# Minibinder variants against a DUF2513 domain-containing protein

A phenylalanine sat among acidic side chains on one helix of the target, a DUF2513 domain-containing protein from Spirochaetota. Another helix completed the site with tyrosine, valine and several basic residues.

Target sequence: MSIEQHTLDSEFELMLDHLALRSKSPKFDIRDIEQELHHLLVYQGQDWVGRGEIKNAEIQGHVYAYQVFLKRWKDKHPENGTS

Starting minibinder, 94 residues: SKEERAAKKLEKKIKKIVAEAKKNPKISSAETLRAIMRAGYQQGGVSAETIIKLLNKYAKKLPLDKKGKKLLKKYNSPEYLKDLKIFQEILKQQ

This is the structural model for those sequences.
């Protein structure tokens, strides 16, 4: 198994755990998470600087972690049918 | 069925992952479990429950150290099952 695959997998799991812990802070704001994901996606799409496969795998792992976290958060706090 | 065919393809990949882990002592049990999980959610067409079932089947064939045992417990938690289902849905929308 390649180092890129290990990097993506471990960074995904670490970031998802980090986001869960961060969400317990009284300063936590889900809008910050959405904004950070947007910046990650923009940064990911700007690979024209040749940052390499390991860094790309790290970024992809982080993107996935933010996406999973946000979906789980929104399922717990449904905005369309809630107070 | 398409799901049964996808699950057979996944199991073949898992066998290769386990075989590689057994040949290379530098590959930790945690790395092997993560590789199995990655193969599972990347396969497409295989339910989260089936991925976990196959993970457990092949984890029994691995010498698990402390970190591997902890990760296997995490992968069998109800919280992880929910996250895996969400992850599969995200991957479908790419």
């Amino acid at each position: 198994m390649s180092i890129e695959q290990h990097t993506l997998d471990s960074e995904f799991e670490l970031m998802l755990d980090h986001l869960a812990l961060r969400s317990k802070s009284p300063k936590f704001d889900i809008r910050d998470i959405e904004q950070e994901l947007h910046h990650l996606l923009v940064y990911q799409g700007q690979d024209w600087v040749g940052r390499g496969e390991i860094k790309n795998a790290e970024i992809q792992g982080h993107v996935y972690a933010y996406q999973v976290f946000l979906k789980r958060w929104k399922d717990k706090h449904p905005e369309n049918g809630t107070s | 069925s398409k799901e049964e065919r996808a699950a057979k393809k996944l199991e073949k990949k898992i066998k290769k992952i386990v075989a590689e882990a057994k040949k290379n002592p530098k590959i930790s049990s945690a790395e092997t479990l993560r590789a199995i999980m990655r193969a599972g959610y990347q396969q497409g067409g295989v339910s989260a429950e089936t991925i976990i079932k196959l993970l457990n089947k092949y984890a029994k064939k691995l010498p698990l150290d402390k970190k591997g045992k902890k990760l296997l417990k995490k992968y069998n938690s109800p919280e992880y099952l929910k996250d895996l289902k969400i992850f599969q849905e995200i991957l479908k929308q790419q």

Every structure and outcome described here was predicted by a model, and none was measured in an experiment.

At the start, binder helices 2 and 4 met the target's acidic D9, E13 and D17, while binder helix 5 lay across target F12, Y64, V68 and R72. Each candidate was made from the current lead and compared with it.

1. E79K and I86E both changed helix 5, where E79 grazed target R72 and I86 rested against target V68, K71 and R72. The candidate ranked far lower, with no reliable pose. Placing a carboxylate against valine was a plausible cost, although the charge reversal at 79 could also have contributed.

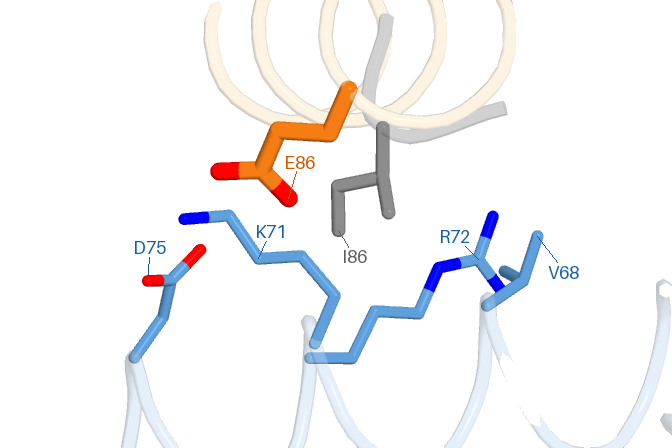
I86E beside target V68, K71, R72 and D75, with the old side chain gray, the new one orange and target residues blue. Here and below, any dashes link polar atoms that lie close in one sampled model; the description keeps to bonds found in a majority of the models.

2. R38H replaced a helix 2 arginine that touched target Q5 and formed a salt bridge with D9, while I90V shortened a helix 5 residue lying on target Q67 and V68. The predicted effect was strongly negative, and the binder could not be placed confidently. Either shorter side chain may have failed to reach its partners.

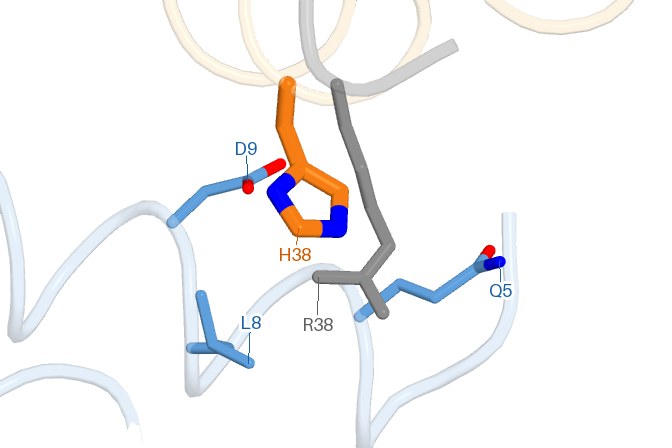
R38H with target Q5, L8 and D9.

3. L71K altered a helix 4 leucine that brushed target E13, and F87I removed a helix 5 ring nestled against target F12, Y64 and V68. This was a much poorer predicted binder, without a dependable pose. Lost aromatic packing was a likely cause, though inseparable from the added lysine.

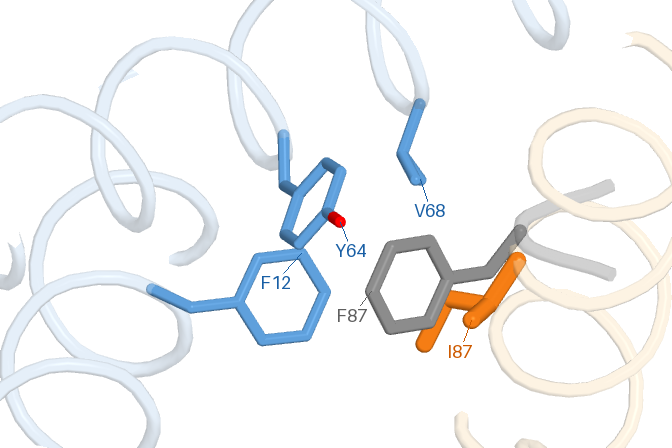
F87I with target F12, Y64 and V68.

4. Q42S changed a helix 2 residue with no steady target contact, and F87Y added a hydroxyl to the ring facing target F12, Y64 and V68. The pair ranked higher and became the current lead. Y87 kept the same partners and S42 found none, while binder R34 and Y41 lost contacts with target E13 and D9, respectively. The contacts did not explain the gain.

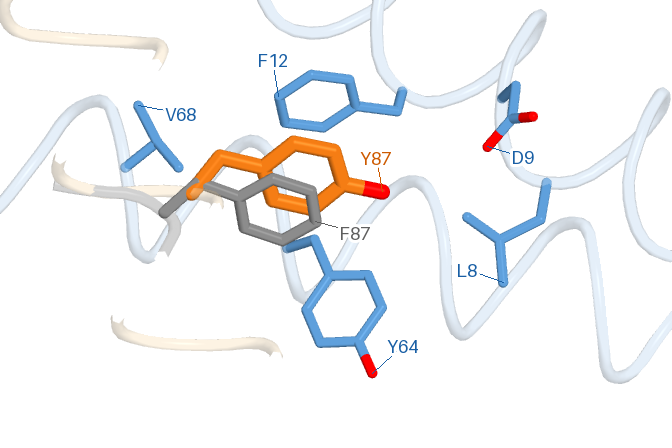
F87Y among target L8, D9, F12, Y64 and V68.

5. R38Y replaced the arginine lying against target D9, and Q94L replaced the terminal glutamine that touched and hydrogen-bonded to target Y64. The candidate ranked far lower. No trustworthy pose emerged, perhaps because it gave up both a positive charge near the acidic helix and a hydrogen bond.

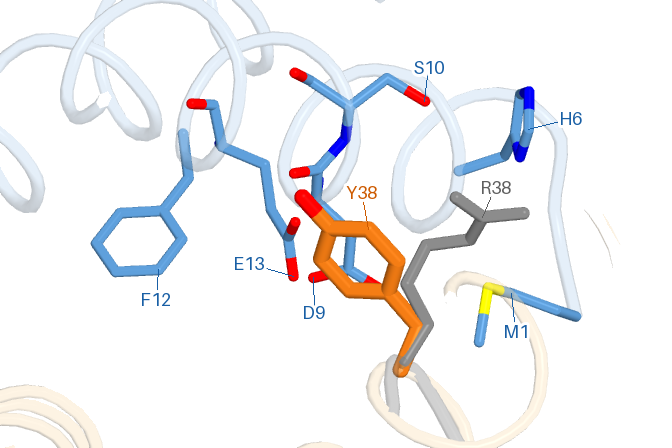
R38Y laid onto the earlier design's pose, near target M1, H6, D9 and E13.

6. S42R and K82E changed a serine without a steady partner and a helix 5 lysine that skimmed target R72 and D75. The predicted effect was positive, and both edits were carried forward. R42 reached target Q5 and formed a salt bridge with D9, while E82 settled against target R72. Each new charge complemented its surroundings, so either could have helped.

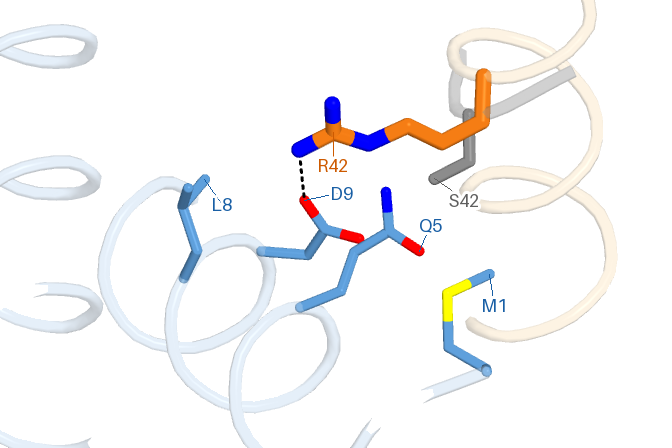
S42R with target M1, Q5, L8 and D9.

7. Q94Y alone replaced the glutamine hydrogen-bonded to target Y64. The result was a poorer predicted binder. The new tyrosine hardly met target Y64, suggesting that a useful polar contact had been lost with no ring stacking in return.

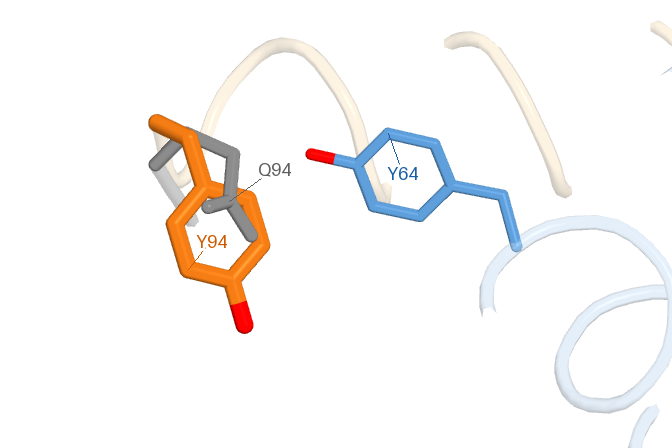
Q94Y beside target Y64.

8. Y80A trimmed a helix 5 tyrosine in marginal contact with target E13, and I86F enlarged the residue on target V68, K71 and R72. This candidate ranked far below the current lead. F86 touched target Q67, V68 and K71, binder E82 lost target R72, and binder E79 gained a salt bridge to target K76. The ring may have shifted the helix's packing, but Y80A could share the blame.

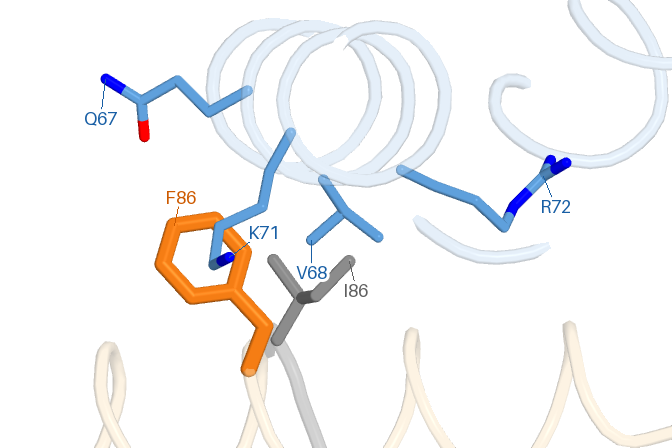
I86F with target Q67, V68, K71 and R72.

9. R42L removed the arginine that touched target Q5 and paired with D9. The predicted effect was negative. Leucine only grazed target Q5, and although binder R38 and Y41 regained polar contacts with target D9, these apparently did not make up for the arginine.

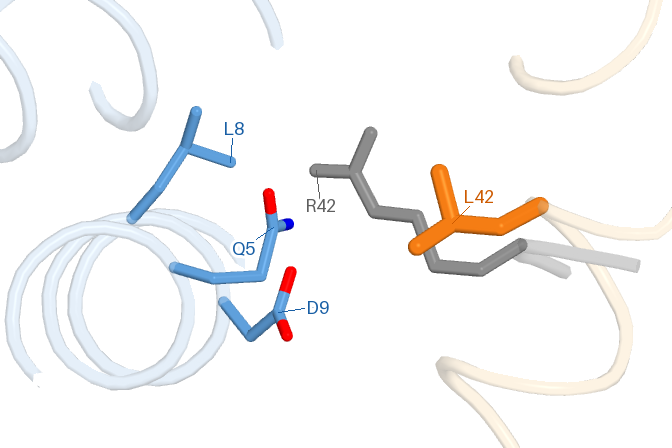
R42L with target Q5, L8 and D9.

10. R38K kept the charge beside target D9, while I86W put a bulky ring where isoleucine met target V68, K71 and R72. Together they made a much poorer predicted binder whose placement was uncertain. Crowding at 86 seemed plausible, but lysine may also have been an inadequate substitute at 38.

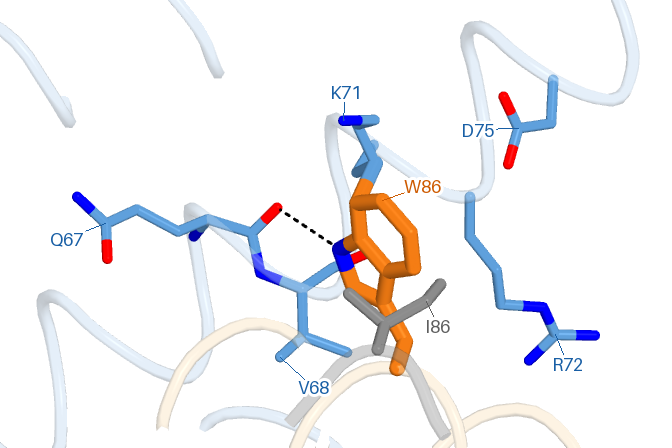
I86W among target Q67, V68, K71, R72 and D75.

11. D83W replaced a helix 5 aspartate that lay against target L16 and V68 and formed a salt bridge with R72. The candidate ranked far lower. Tryptophan touched all three and target A20, and binder E82 took over the bridge. The position therefore seemed to prefer small size, negative charge or both over extra hydrophobic surface.

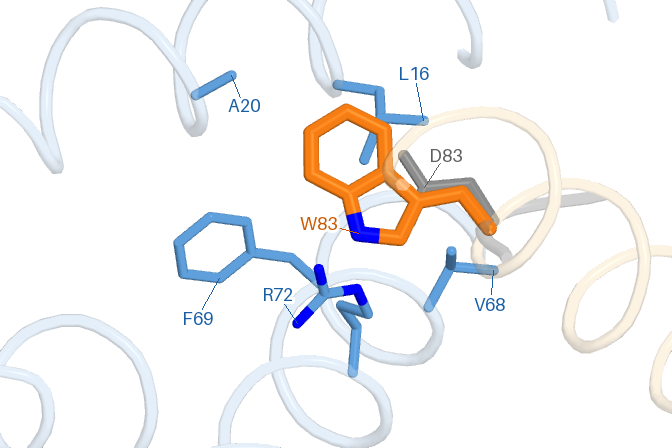
D83W with target L16, A20, V68, F69 and R72.

12. K74D reversed a helix 4 charge paired with target D17, and L91N made a helix 5 residue on target Y64 polar. The predicted effect was strongly negative, leaving no convincing pose. Repulsion between acids, loss of hydrophobic cover or both could account for it.

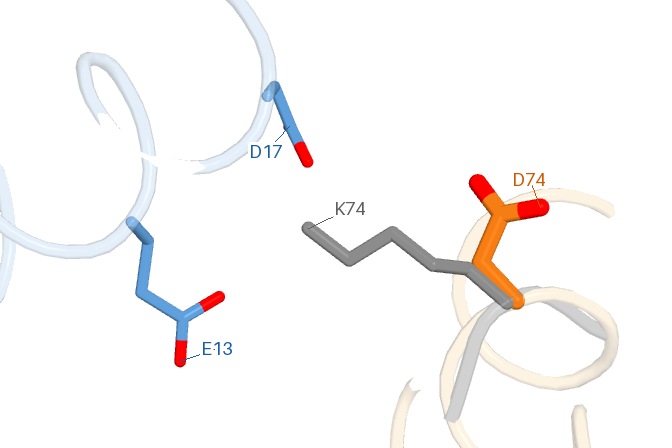
K74D laid onto the earlier design's pose, beside target E13 and D17.

13. Y41R exchanged a helix 2 tyrosine resting on target D9 for arginine. This was a far better predicted binder and became the current lead. R41 hydrogen-bonded to the backbone of target D9, lay along F12 and formed a salt bridge with E13. Arginine probably suited this spot because its long side chain could cover the ring while delivering charge to the neighboring acid.

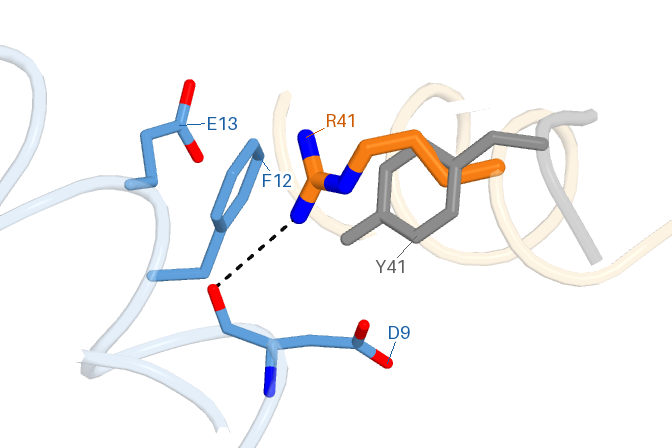
Y41R with target D9, F12 and E13.

14. I86K put a charge against target V68, K71 and R72, and Y87F removed the hydroxyl from the ring on target F12, Y64 and V68. The pair ranked far lower. F87 kept its partners and K86 traded target R72 for a salt bridge with D75, but binder R41 and R42 lost their polar links to target D9. Lysine may have sat badly among basic neighbors, though neither edit was isolated.

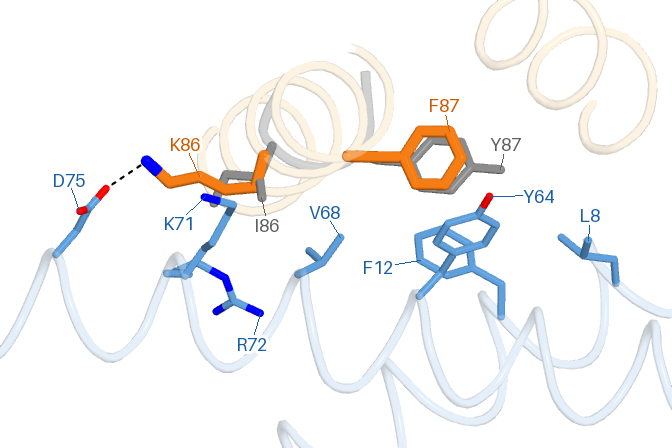
Y87F and I86K with target F12, Y64, V68, K71, R72 and D75.

15. K67E changed a helix 4 residue without steady target contact, and D83N neutralized the aspartate paired with target R72. The predicted effect was negative. N83 stayed on target L16 and V68 but lost R72, which paired with binder E82, while binder Y80 gained a hydrogen bond to target E13. Like D83W, this suggested that charge at 83 mattered, although K67E may have contributed.

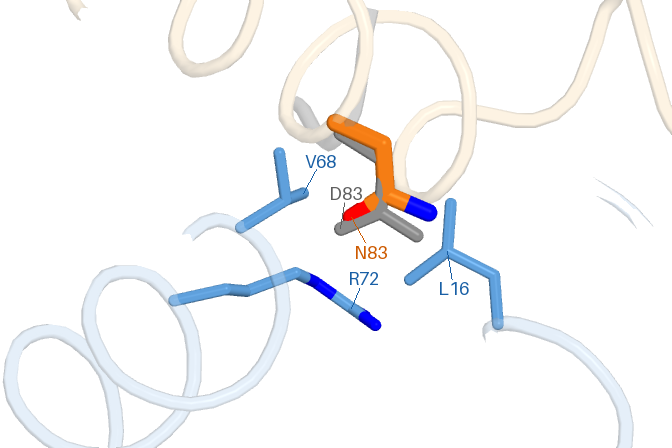
D83N with target L16, V68 and R72.

16. Y87V replaced the ring against target F12, Y64 and V68 with a small branched side chain. A much poorer predicted binder resulted, with no reliable placement. Valine probably could not span this patch, consistent with the earlier candidate carrying isoleucine here.

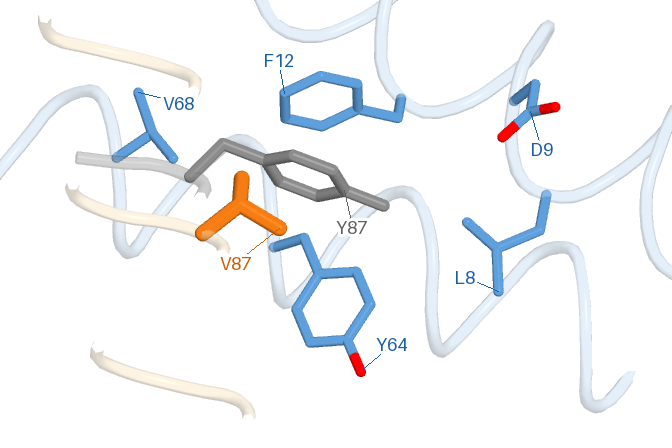
Y87V among target L8, D9, F12, Y64 and V68.

17. R41E reversed the charge of the residue engaging target D9, F12 and E13. It ranked far lower, and its pose was unresolved. The two target acids presumably repelled glutamate, which fitted the order at this position: arginine, then neutral tyrosine, then glutamate.

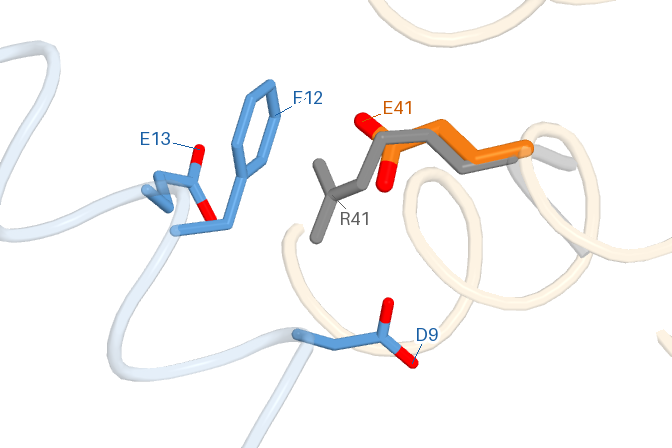
R41E laid onto the earlier design's pose, near target D9, F12 and E13.

18. K74Y removed a lysine bridging target E13 and D17, and I86K replaced the isoleucine on target V68, K71 and R72. The predicted effect was strongly negative. No pose could be trusted, and the cause may have been lost salt bridges, disturbed packing or both.

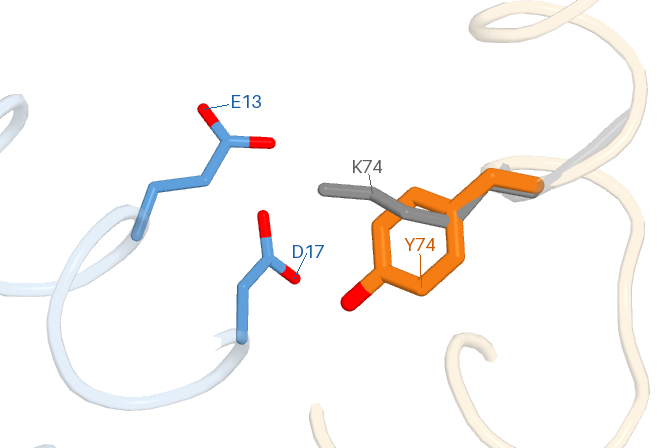
K74Y laid onto the earlier design's pose, beside target E13 and D17.

The best design overall was candidate 13, which differed from the start by Y41R, Q42R, K82E and F87Y. It ranked far higher than the starting design, and its interface was predicted with confidence.

Final sequence: SKEERAAKKLEKKIKKIVAEAKKNPKISSAETLRAIMRAGRRQGGVSAETIIKLLNKYAKKLPLDKKGKKLLKKYNSPEYLEDLKIYQEILKQQ

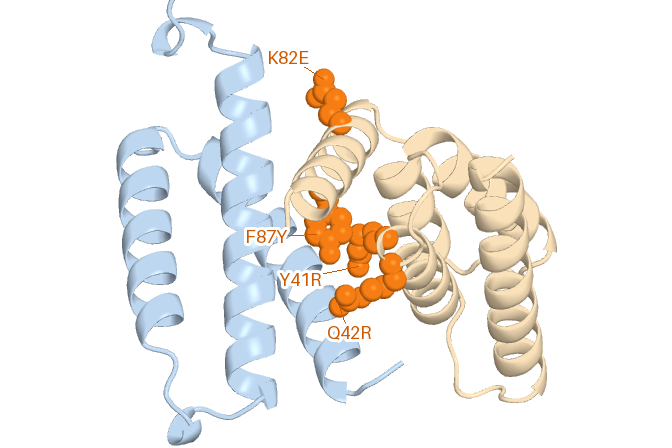
The whole final complex, with the target pale blue, the binder pale orange and side chains that differ from the start as orange spheres.

Against the target's acidic helix, the predictions favored long, positively charged binder side chains. The clearest cases were R41, on target F12 and E13, and R42, paired with target D9. Binder R38 beside target D9 and binder K74 between target E13 and D17 fitted the pattern, though they were changed only in paired edits.

On binder helix 5, the predictions favored an aromatic residue at 87 against target F12, Y64 and V68, with tyrosine in the best design. Aliphatic I86, I90 and L91 surrounded it, again with support only from paired edits. Aspartate was preferred at 83 facing target R72, possibly helped by glutamate at 82, and glutamine at the terminal position 94 beside target Y64. The choices to avoid were acids facing the acidic helix, small branched residues at 87, tryptophan at 83 and probably bulky or charged residues at 86.